The target was the carrier domain of phthioceranic/hydroxyphthioceranic acid synthase from Mycobacterium bovis.

Target sequence: DEWPARLRQLVAEQVSLILRRTVDPDRPLPEYGLDSLGALELRTRIETETGIRLAPKNVSATVRGLADHLYEQLAPDDAPAAALSSQ

Starting antibody Fv, with heavy (HC) and light (LC) chains each numbered sequentially: VH: EVQLVESGGGLVKPGGSLRLSCAASGFTLNNGAMHWVRQAPGKGLEWVSSIILVFGRSYYADSVKGRFTISRDNSGNSLFLQMNSLRVEDTAVYYCARLTVVKPSPDDRELFHNWGQGTLVTVSS VL: QSVLTQTPSASGTPGQRVTISCSGSRSILREMEVYWFQQFPGAAPQLLIYRDDERYSGVPARFSGSKSDTSASLAISGLRSEDEAHYYCAAAGGNGVRFVFGGGTKVTVL

Here is the predicted structure of the unmutated complex.
Amino acid sequence: DEWPARLRQLVAEQVSLILRRTVDPDRPLPEYGLDSLGALELRTRIETETGIRLAPKNVSATVRGLADHLYEQLAPDDAPAAALSSQ
Amino acid sequence: EVQLVESGGGLVKPGGSLRLSCAASGFTLNNGAMHWVRQAPGKGLEWVSSIILVFGRSYYADSVKGRFTISRDNSGNSLFLQMNSLRVEDTAVYYCARLTVVKPSPDDRELFHNWGQGTLVTVSS
Amino acid sequence: QSVLTQTPSASGTPGQRVTISCSGSRSILREMEVYWFQQFPGAAPQLLIYRDDERYSGVPARFSGSKSDTSASLAISGLRSEDEAHYYCAAAGGNGVRFVFGGGTKVTVL
Repeated sequence: DEWPARLRQLVAEQVSLILRRTVDPDRPLPEYGLDSLGALELRTRIETETGIRLAPKNVSATVRGLADHLYEQLAPDDAPAAALSSQ
Repeated sequence: EVQLVESGGGLVKPGGSLRLSCAASGFTLNNGAMHWVRQAPGKGLEWVSSIILVFGRSYYADSVKGRFTISRDNSGNSLFLQMNSLRVEDTAVYYCARLTVVKPSPDDRELFHNWGQGTLVTVSS
Repeated sequence: QSVLTQTPSASGTPGQRVTISCSGSRSILREMEVYWFQQFPGAAPQLLIYRDDERYSGVPARFSGSKSDTSASLAISGLRSEDEAHYYCAAAGGNGVRFVFGGGTKVTVL
């Protein structure tokens, strides 16, 4: 599954909506002009898409860093029971 | 306007299976998280399972792991809980719910708190 | 072992203030947002409080929430007979999608 890449894509999409441009995933978002209001908006957009509450103090400075942090917060899901029952 | 309606509950013997459905109306199940919560007769609330809809990532309480599967049907705007290897202690009213409240984004996509009315599952010989 | 512990009952007469407590570990309550639910017999739960102290839409101001590092509280001021119900605290777990519920508190209006 391409789970980490899909998470990075989600984050990049929400950043692009706020900044109205694509960004280098490894370049600090403040260098693109993301201020504290924009960071709050980004948090809200990700929370709306995922339905989870993000840790308030831990907004990474880059798309990749934020996506990696979210991946660790969300941890791999449990194995599906349907896969087990097909055996 | 916003409504969740569970169905599929009933009486089943230990070791049996049941599939619960939760039909959503007034909103589309395309983002946010959905949850199953159960309540044994005379007991408190117990979280069972969740799914993050944009990724299809699912999570389970230890008590149901390996036996229950949460899923959704994009075309029918419905959430499901497949329950296998049922035990007497799974007897409960099962609710589907949107638990997390998120204020509207700039795109005006709000996550409202909502519960269904519940469907009773009885596991008995 | 329950992560969130509630006393099983509380009571008061109309007009009194009733406080319901919900105890948890310091690290969990500092990091997680507390929710409070009201449940009448035969009905689904209803949200009263989210984010520790914010009232959900339509909830009367006599309901209030607060939280410290090890405890969360729901206060009902001006108790009314219609407040007789079970009350549950809950917290979203570390990944934000796993919820933990307290055992519930039955509030009786005398």

Every structure here was computed, and the effect of each change was inferred from the modelled interface rather than measured.

## Round 1: HC 55, LC 31 and LC 33

HC F55→K, LC E31→W and LC E33→Q made a far poorer predicted binder, with no reliable placement on the target. HC F55, in CDR-H2, had rested against target W3, R6, L7 and L10, a largely hydrophobic helical patch that probably suited lysine badly. LC E33 had formed a salt bridge with target R53, which neutral glutamine cannot do, while LC E31 had no consistent partner. Their separate effects were unresolved.

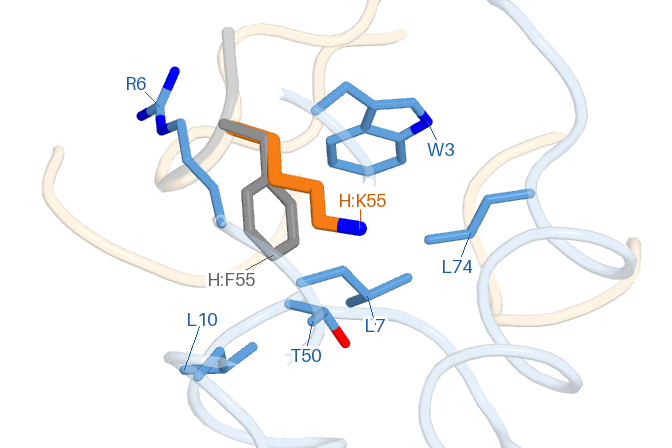
HC F55→K overlaid on the earlier pose near target W3, R6, L7 and L10, with the old side chain gray, the new one orange and target residues blue. Each close-up shows one of several predicted models, with close polar atoms joined by dashes; the text goes by what most predictions agree on, which may be fewer bonds.

## Round 2: LC 31

LC E31→Q alone ranked about level with the baseline and was not kept. Neither residue made lasting contact with the target from this CDR-L1 position, so its charge appeared to matter little.

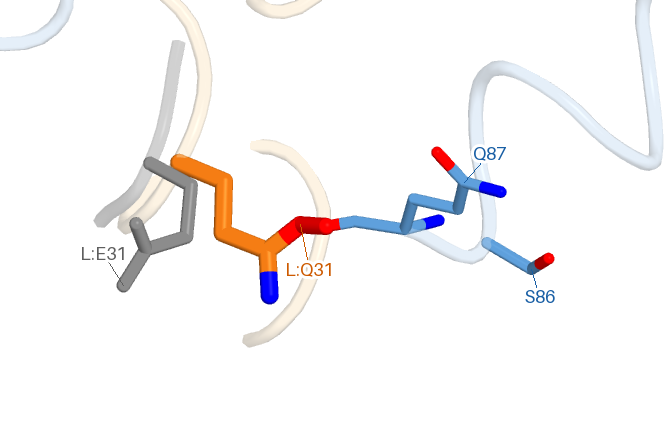
LC E31→Q near target S86 and Q87, with the old binder overlaid on the new pose.

## Round 3: HC 57, 59 and 102

With HC R57→K, Y59→N and V102→M, the modelled interaction got weaker. Lysine kept arginine's contact with target W3 and hydrogen-bonded to the target L74 backbone, but lost the salt bridges to target D1 and D77. The shorter asparagine gave up tyrosine's bond to L74 and only grazed D77. Methionine, in CDR-H3, retained target T48 but not E47. The pose shifted, separating HC A33 and T100 from target G51. The starting design remained the baseline.

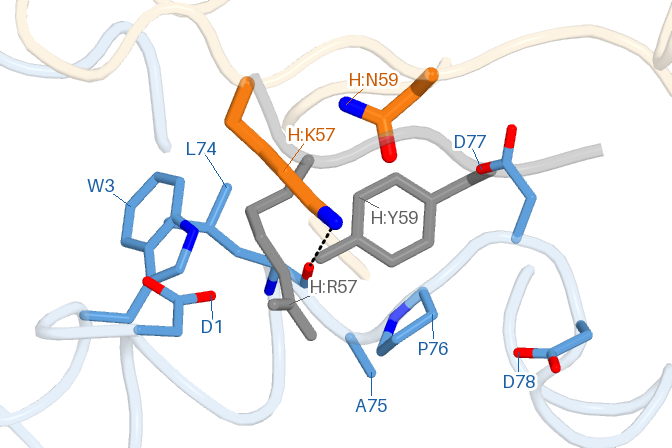
HC R57→K and Y59→N beside target D1, W3, L74 and D77.

## Round 4: HC 110

HC E110→F was predicted to strengthen binding and became the baseline. Neither side chain had a persistent target contact, so the gain was not directly explained. The pose shifted, however: HC K103 gained a hydrogen bond through its backbone to target T48, and LC N95 a backbone-to-backbone bond with target R53, while HC L111 left T48. Replacing the acid with an aromatic ring may have changed how CDR-H3 settled.

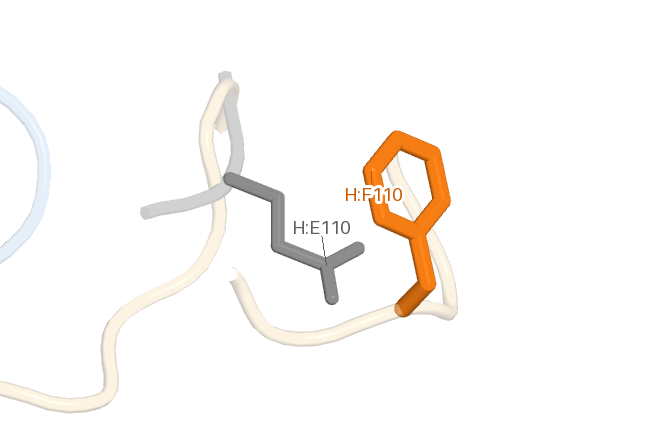
HC E110→F with the old binder overlaid on the new pose and no target residue near enough to draw.

## Round 5: HC 52, 100 and 106

The combination of HC I52→Y, T100→Y and P106→D ranked far lower and was discarded. In the baseline, HC I52 lay against target T50 and L74, HC T100 hydrogen-bonded to the target G51 backbone, and HC P106 leaned on target R45. The variant had no trustworthy pose. Bulky tyrosines may have crowded the close approach around G51, though no single change could be blamed.

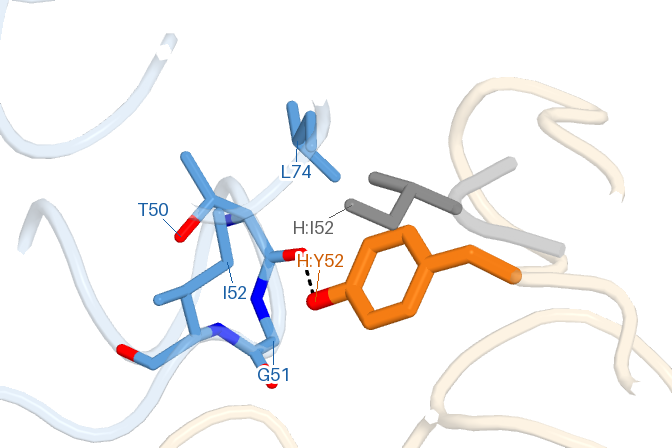
HC I52→Y beside target T50, G51, I52 and L74.

## Round 6: HC 105

HC S105→K left predicted binding essentially unchanged, and serine stayed. Both residues merely brushed target T48, suggesting an edge position with room for a long, charged side chain but no partner for it.

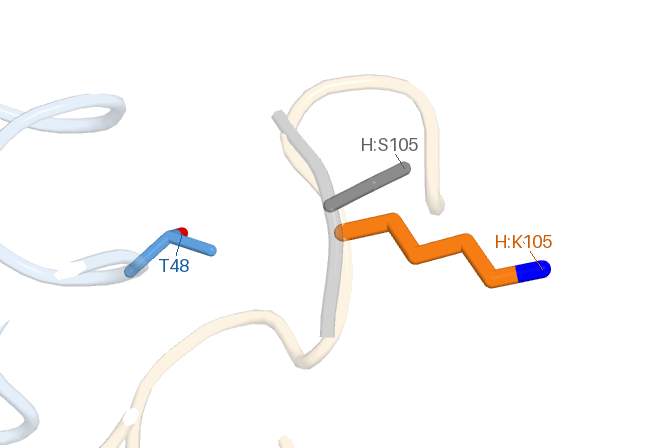
HC S105→K next to target T48.

## Round 7: HC 100

On its own, HC T100→D was predicted to weaken binding sharply and was rejected. Threonine's hydrogen bond to the target G51 backbone gave way to glancing contacts with G51 and R53, with no salt bridge. In the shifted pose, HC A33 and V102 also lost G51, and HC V54 lost target E49. A carboxylate cannot donate a hydrogen bond to a backbone carbonyl and is costly to bury, which probably disfavored it here.

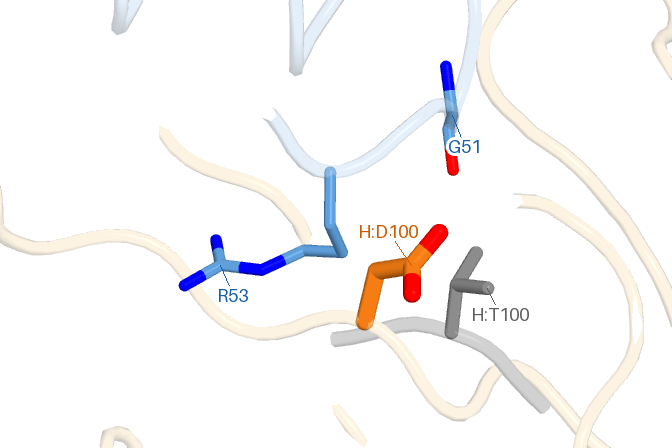
HC T100→D near target G51 and R53.

## Round 8: HC 106, LC 51 and LC 97

HC P106→L, LC R51→Q and LC V97→F produced a much weaker modelled interaction, so the baseline stood. Some local effects looked attractive: glutamine stayed against target R53 without arginine's like charge, and phenylalanine, in CDR-L3, reached target L74 as well as valine's partner, target I52. But leucine lost proline's contact with target R45, and the pose moved, costing HC A33 and V102 their contact with target G51 and HC K103 its bond to target T48. That displacement may have outweighed the local gains.

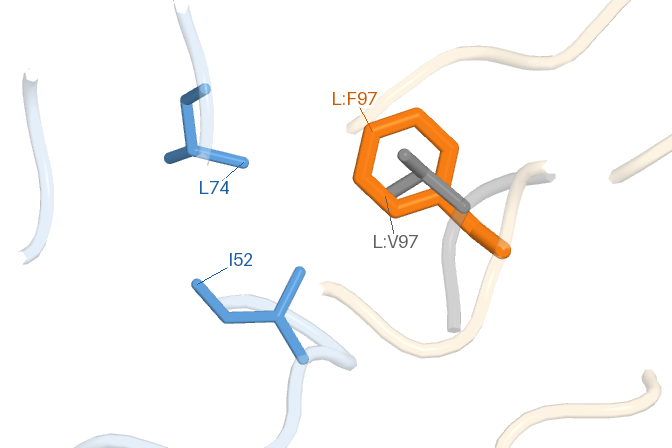
LC V97→F beside target I52 and L74.

## Round 9: HC 55, HC 57 and LC 51

A considerably poorer predicted binder resulted from HC F55→Y, HC R57→L and LC R51→W, and none was kept. Tyrosine retained target R6 and L10 but lost W3 and L7, perhaps because its hydroxyl fitted the hydrophobic patch poorly. Leucine still met target W3 and tryptophan still met target R53, but LC N95 lost its hydrogen bonds and packing with R53. Again, relieving the like-charge pairing at LC 51 did not rescue a combination.

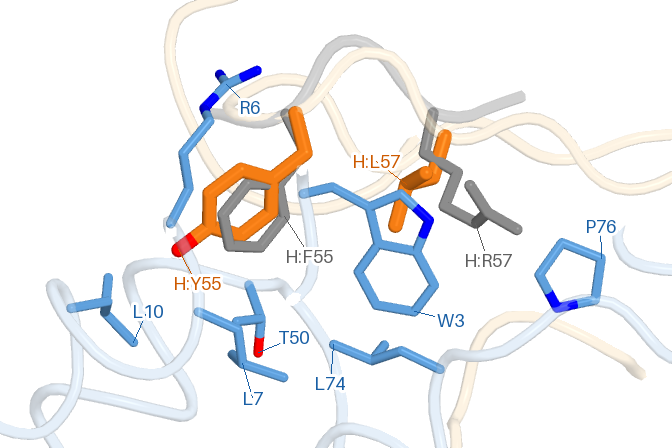
HC F55→Y and R57→L among target W3, R6, L7, L10 and L74.

## Round 10: HC 31

HC N31→G ranked far below the baseline, leaving no dependable pose, and was dropped. The asparagine had lain against target E49, whose backbone bonded to neighboring HC G32 in the starting complex. Glycine removed the side chain and placed two glycines in a row, plausibly loosening this stretch of CDR-H1.

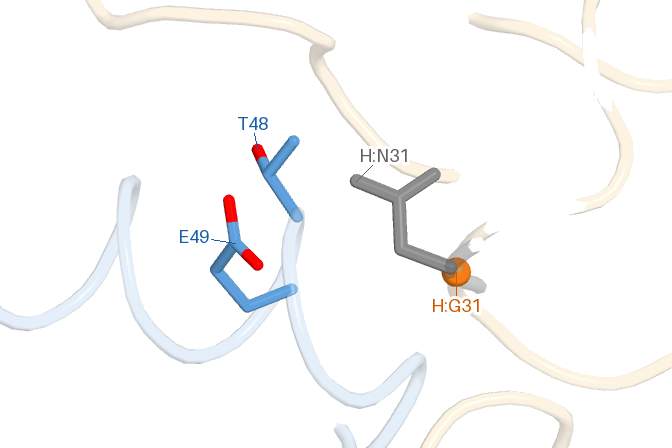
HC N31→G near target T48 and E49.

## Round 11: HC 55, HC 108 and LC 33

HC F55→I, HC D108→T and LC E33→D gave a better predicted binder, and all were carried forward. Isoleucine kept a hydrophobic side chain against target W3, R6 and L7, although it no longer reached L10. The shorter aspartate preserved the salt bridge to target R53. HC 108 had no stable contact before or after. Elsewhere, HC V54 lost its bond to target R6 and HC P106 left target R45. The contacts thus showed preserved chemistry but did not explain the gain.

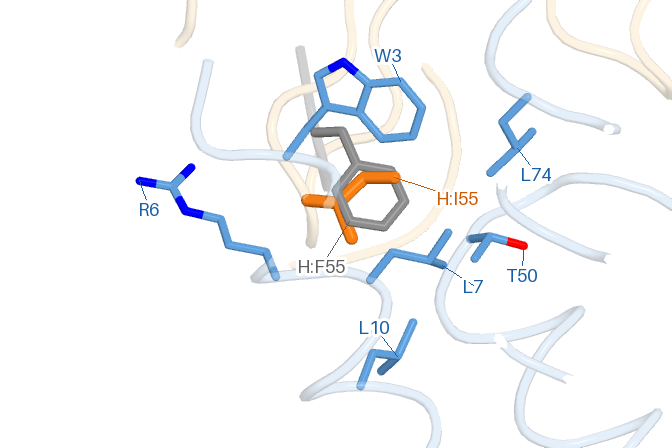
HC F55→I against target W3, R6, L7 and L10.

## Round 12: HC 52

The modelled interaction became far weaker with HC I52→F, which was not retained. Isoleucine had fitted against target T50 and L74, whereas phenylalanine met T50 and G51 in a different pose. Together with the tyrosine in round 5, this suggested a space too tight for an aromatic ring.

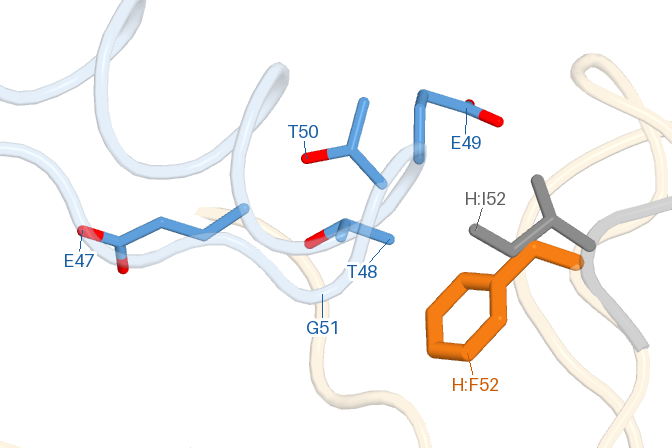
HC I52→F near target E49, T50 and G51, with the old binder overlaid on the new pose.

## Round 13: HC 54, HC 57 and LC 98

HC V54→Y, HC R57→K and LC R98→N made no clear difference to the ranking and were set aside. Tyrosine traded valine's contact with target E49 for R6 and L10, and hydrogen-bonded to target E13 and, through its backbone, R6. Lysine touched target W3 and A75 but lost arginine's salt bridge to D77 and bonds to the L74 and A75 backbone. Asparagine kept the bond to the target D78 backbone and added contact with A79 and P80. Gains and losses may have cancelled.

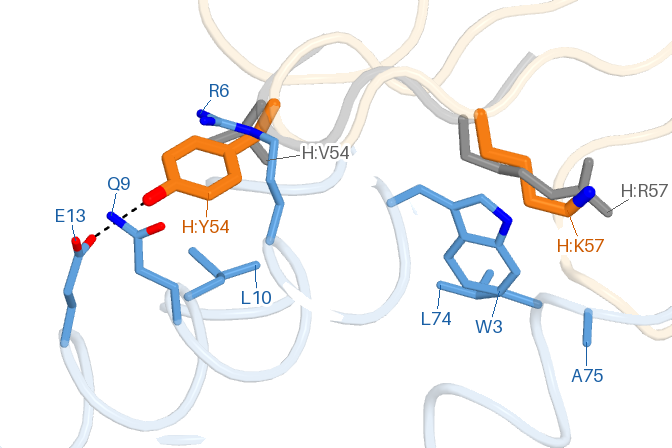
HC V54→Y and R57→K near target W3, R6, L10, E13, L74 and A75.

## Round 14: HC 33

HC A33→Q ranked higher and became the new baseline. Alanine had scarcely reached target T50 and G51. Glutamine extended from CDR-H1 to hydrogen-bond with the backbone of both and rest against G51. Its neutral amide probably suited the exposed main chain where the target helix gives way to a loop. HC L99 and V101 gained contact with target G51 and T48, respectively, and HC V54 with T50. HC I55 lost target W3, HC V102 left G51, and HC T100 lost its G51 bond, which was evidently dispensable in this arrangement.

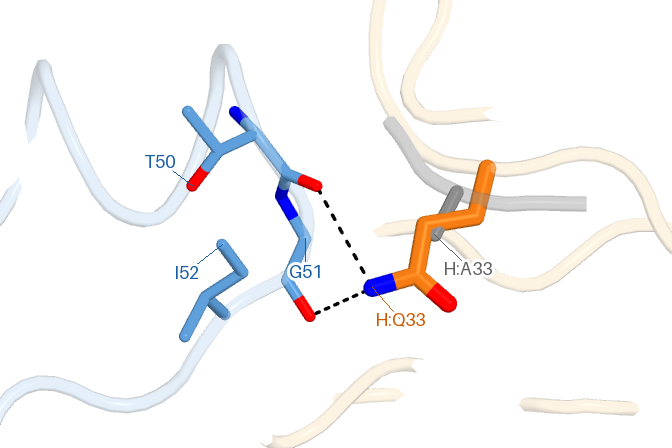
HC A33→Q beside target T50, G51 and I52.

## Round 15: LC 98

Predicted binding held steady with LC R98→A, and the baseline was unchanged. Alanine gave up arginine's hydrogen bond to the target D77 backbone and its contact with D78, while HC R57 gained a bond to the target P76 backbone. The lost contacts with the target's tail seemed minor or replaceable.

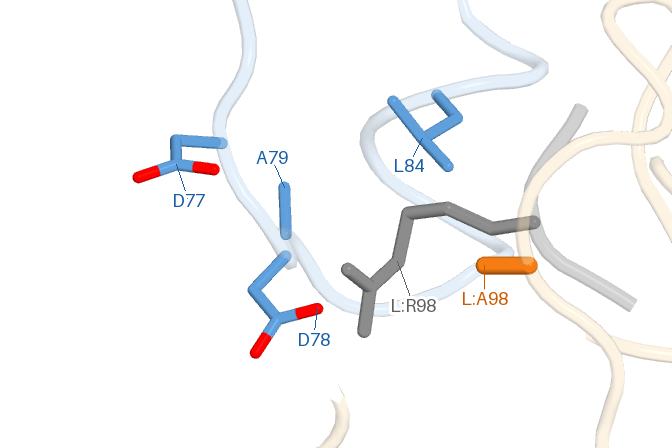
LC R98→A near target D77, D78 and A79.

## Round 16: HC 105

HC S105→G was neither a better nor a poorer predicted binder and was not adopted. Serine had only skimmed target L40 and T44, and glycine made no regular contact. As with lysine in round 6, the side chain appeared unimportant.

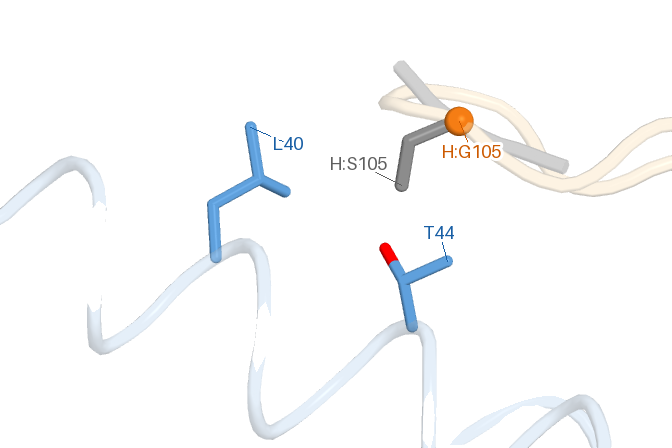
HC S105→G near target L40 and T44.

## Round 17: HC 55, 58 and 110

Together, HC I55→P, S58→I and F110→R were predicted to weaken binding greatly and were discarded. By this stage HC F110 lay across target E47, G51, I52 and R53, whereas arginine offered only a hydrogen bond to the G51 backbone. Proline met target W3 and L7 and bonded through its backbone to R6, replacing isoleucine's packing with R6 and L7. HC 58 went from grazing target D77 to a backbone bond with D78. The pose shifted, and HC V54 lost target L10, E49 and T50. Losing the ring or distorting CDR-H2 with proline could each have contributed.

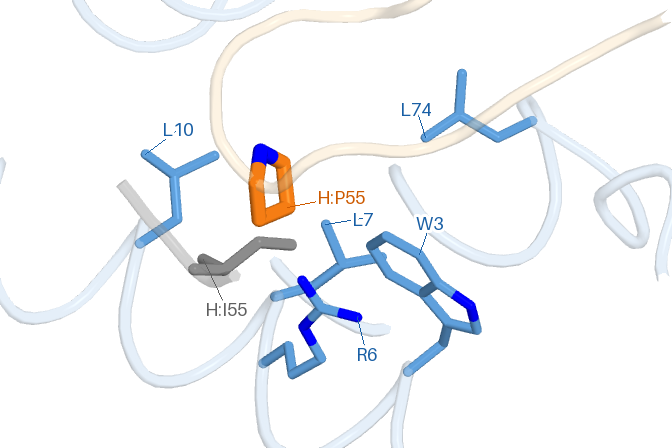
HC I55→P among target W3, R6, L7, L10 and L74.

## The resulting design and the target's preferences

The best design came from round 14 and carried HC A33→Q, F55→I, D108→T and E110→F, plus LC E33→D. It was a far better predicted binder than the start, with a confidently modelled interface.

Final sequence: VH: EVQLVESGGGLVKPGGSLRLSCAASGFTLNNGQMHWVRQAPGKGLEWVSSIILVIGRSYYADSVKGRFTISRDNSGNSLFLQMNSLRVEDTAVYYCARLTVVKPSPDTRFLFHNWGQGTLVTVSS VL: QSVLTQTPSASGTPGQRVTISCSGSRSILREMDVYWFQQFPGAAPQLLIYRDDERYSGVPARFSGSKSDTSASLAISGLRSEDEAHYYCAAAGGNGVRFVFGGGTKVTVL

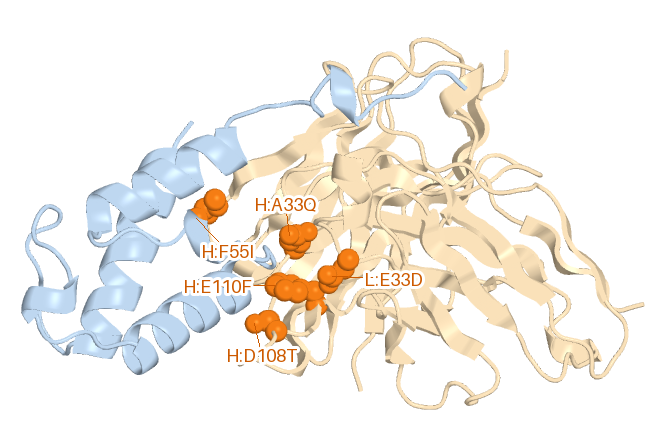
The whole final complex, with the target pale blue, the binder pale orange and side chains that differ from the start as orange spheres.

The predictions favored a close fit around target E49 to R53. The clearest support, from single changes, was for asparagine over glycine at HC 31, a backbone-reaching glutamine at HC 33, compact isoleucine at HC 52, threonine over aspartate at HC 100, and phenylalanine over glutamate at HC 110.

Combined changes gave more tentative support to isoleucine or phenylalanine at HC 55 against the target's R6 and L7 patch, arginine at HC 57 and tyrosine at HC 59 along target L74 to D77, and an acid at LC 33 facing target R53. In the final model, HC D107 also formed a salt bridge with R53, and HC T108 hydrogen-bonded to target E47.

HC 105, LC 31 and LC 98 tolerated substitution without predicted benefit. The predictions argued for avoiding aromatic bulk at HC 52, negative charge at HC 100, glycine at HC 31 and, less certainly, polar side chains or proline at HC 55. Extra contacts at the edges were not rewarded when the fit around target T50 and G51 was disturbed.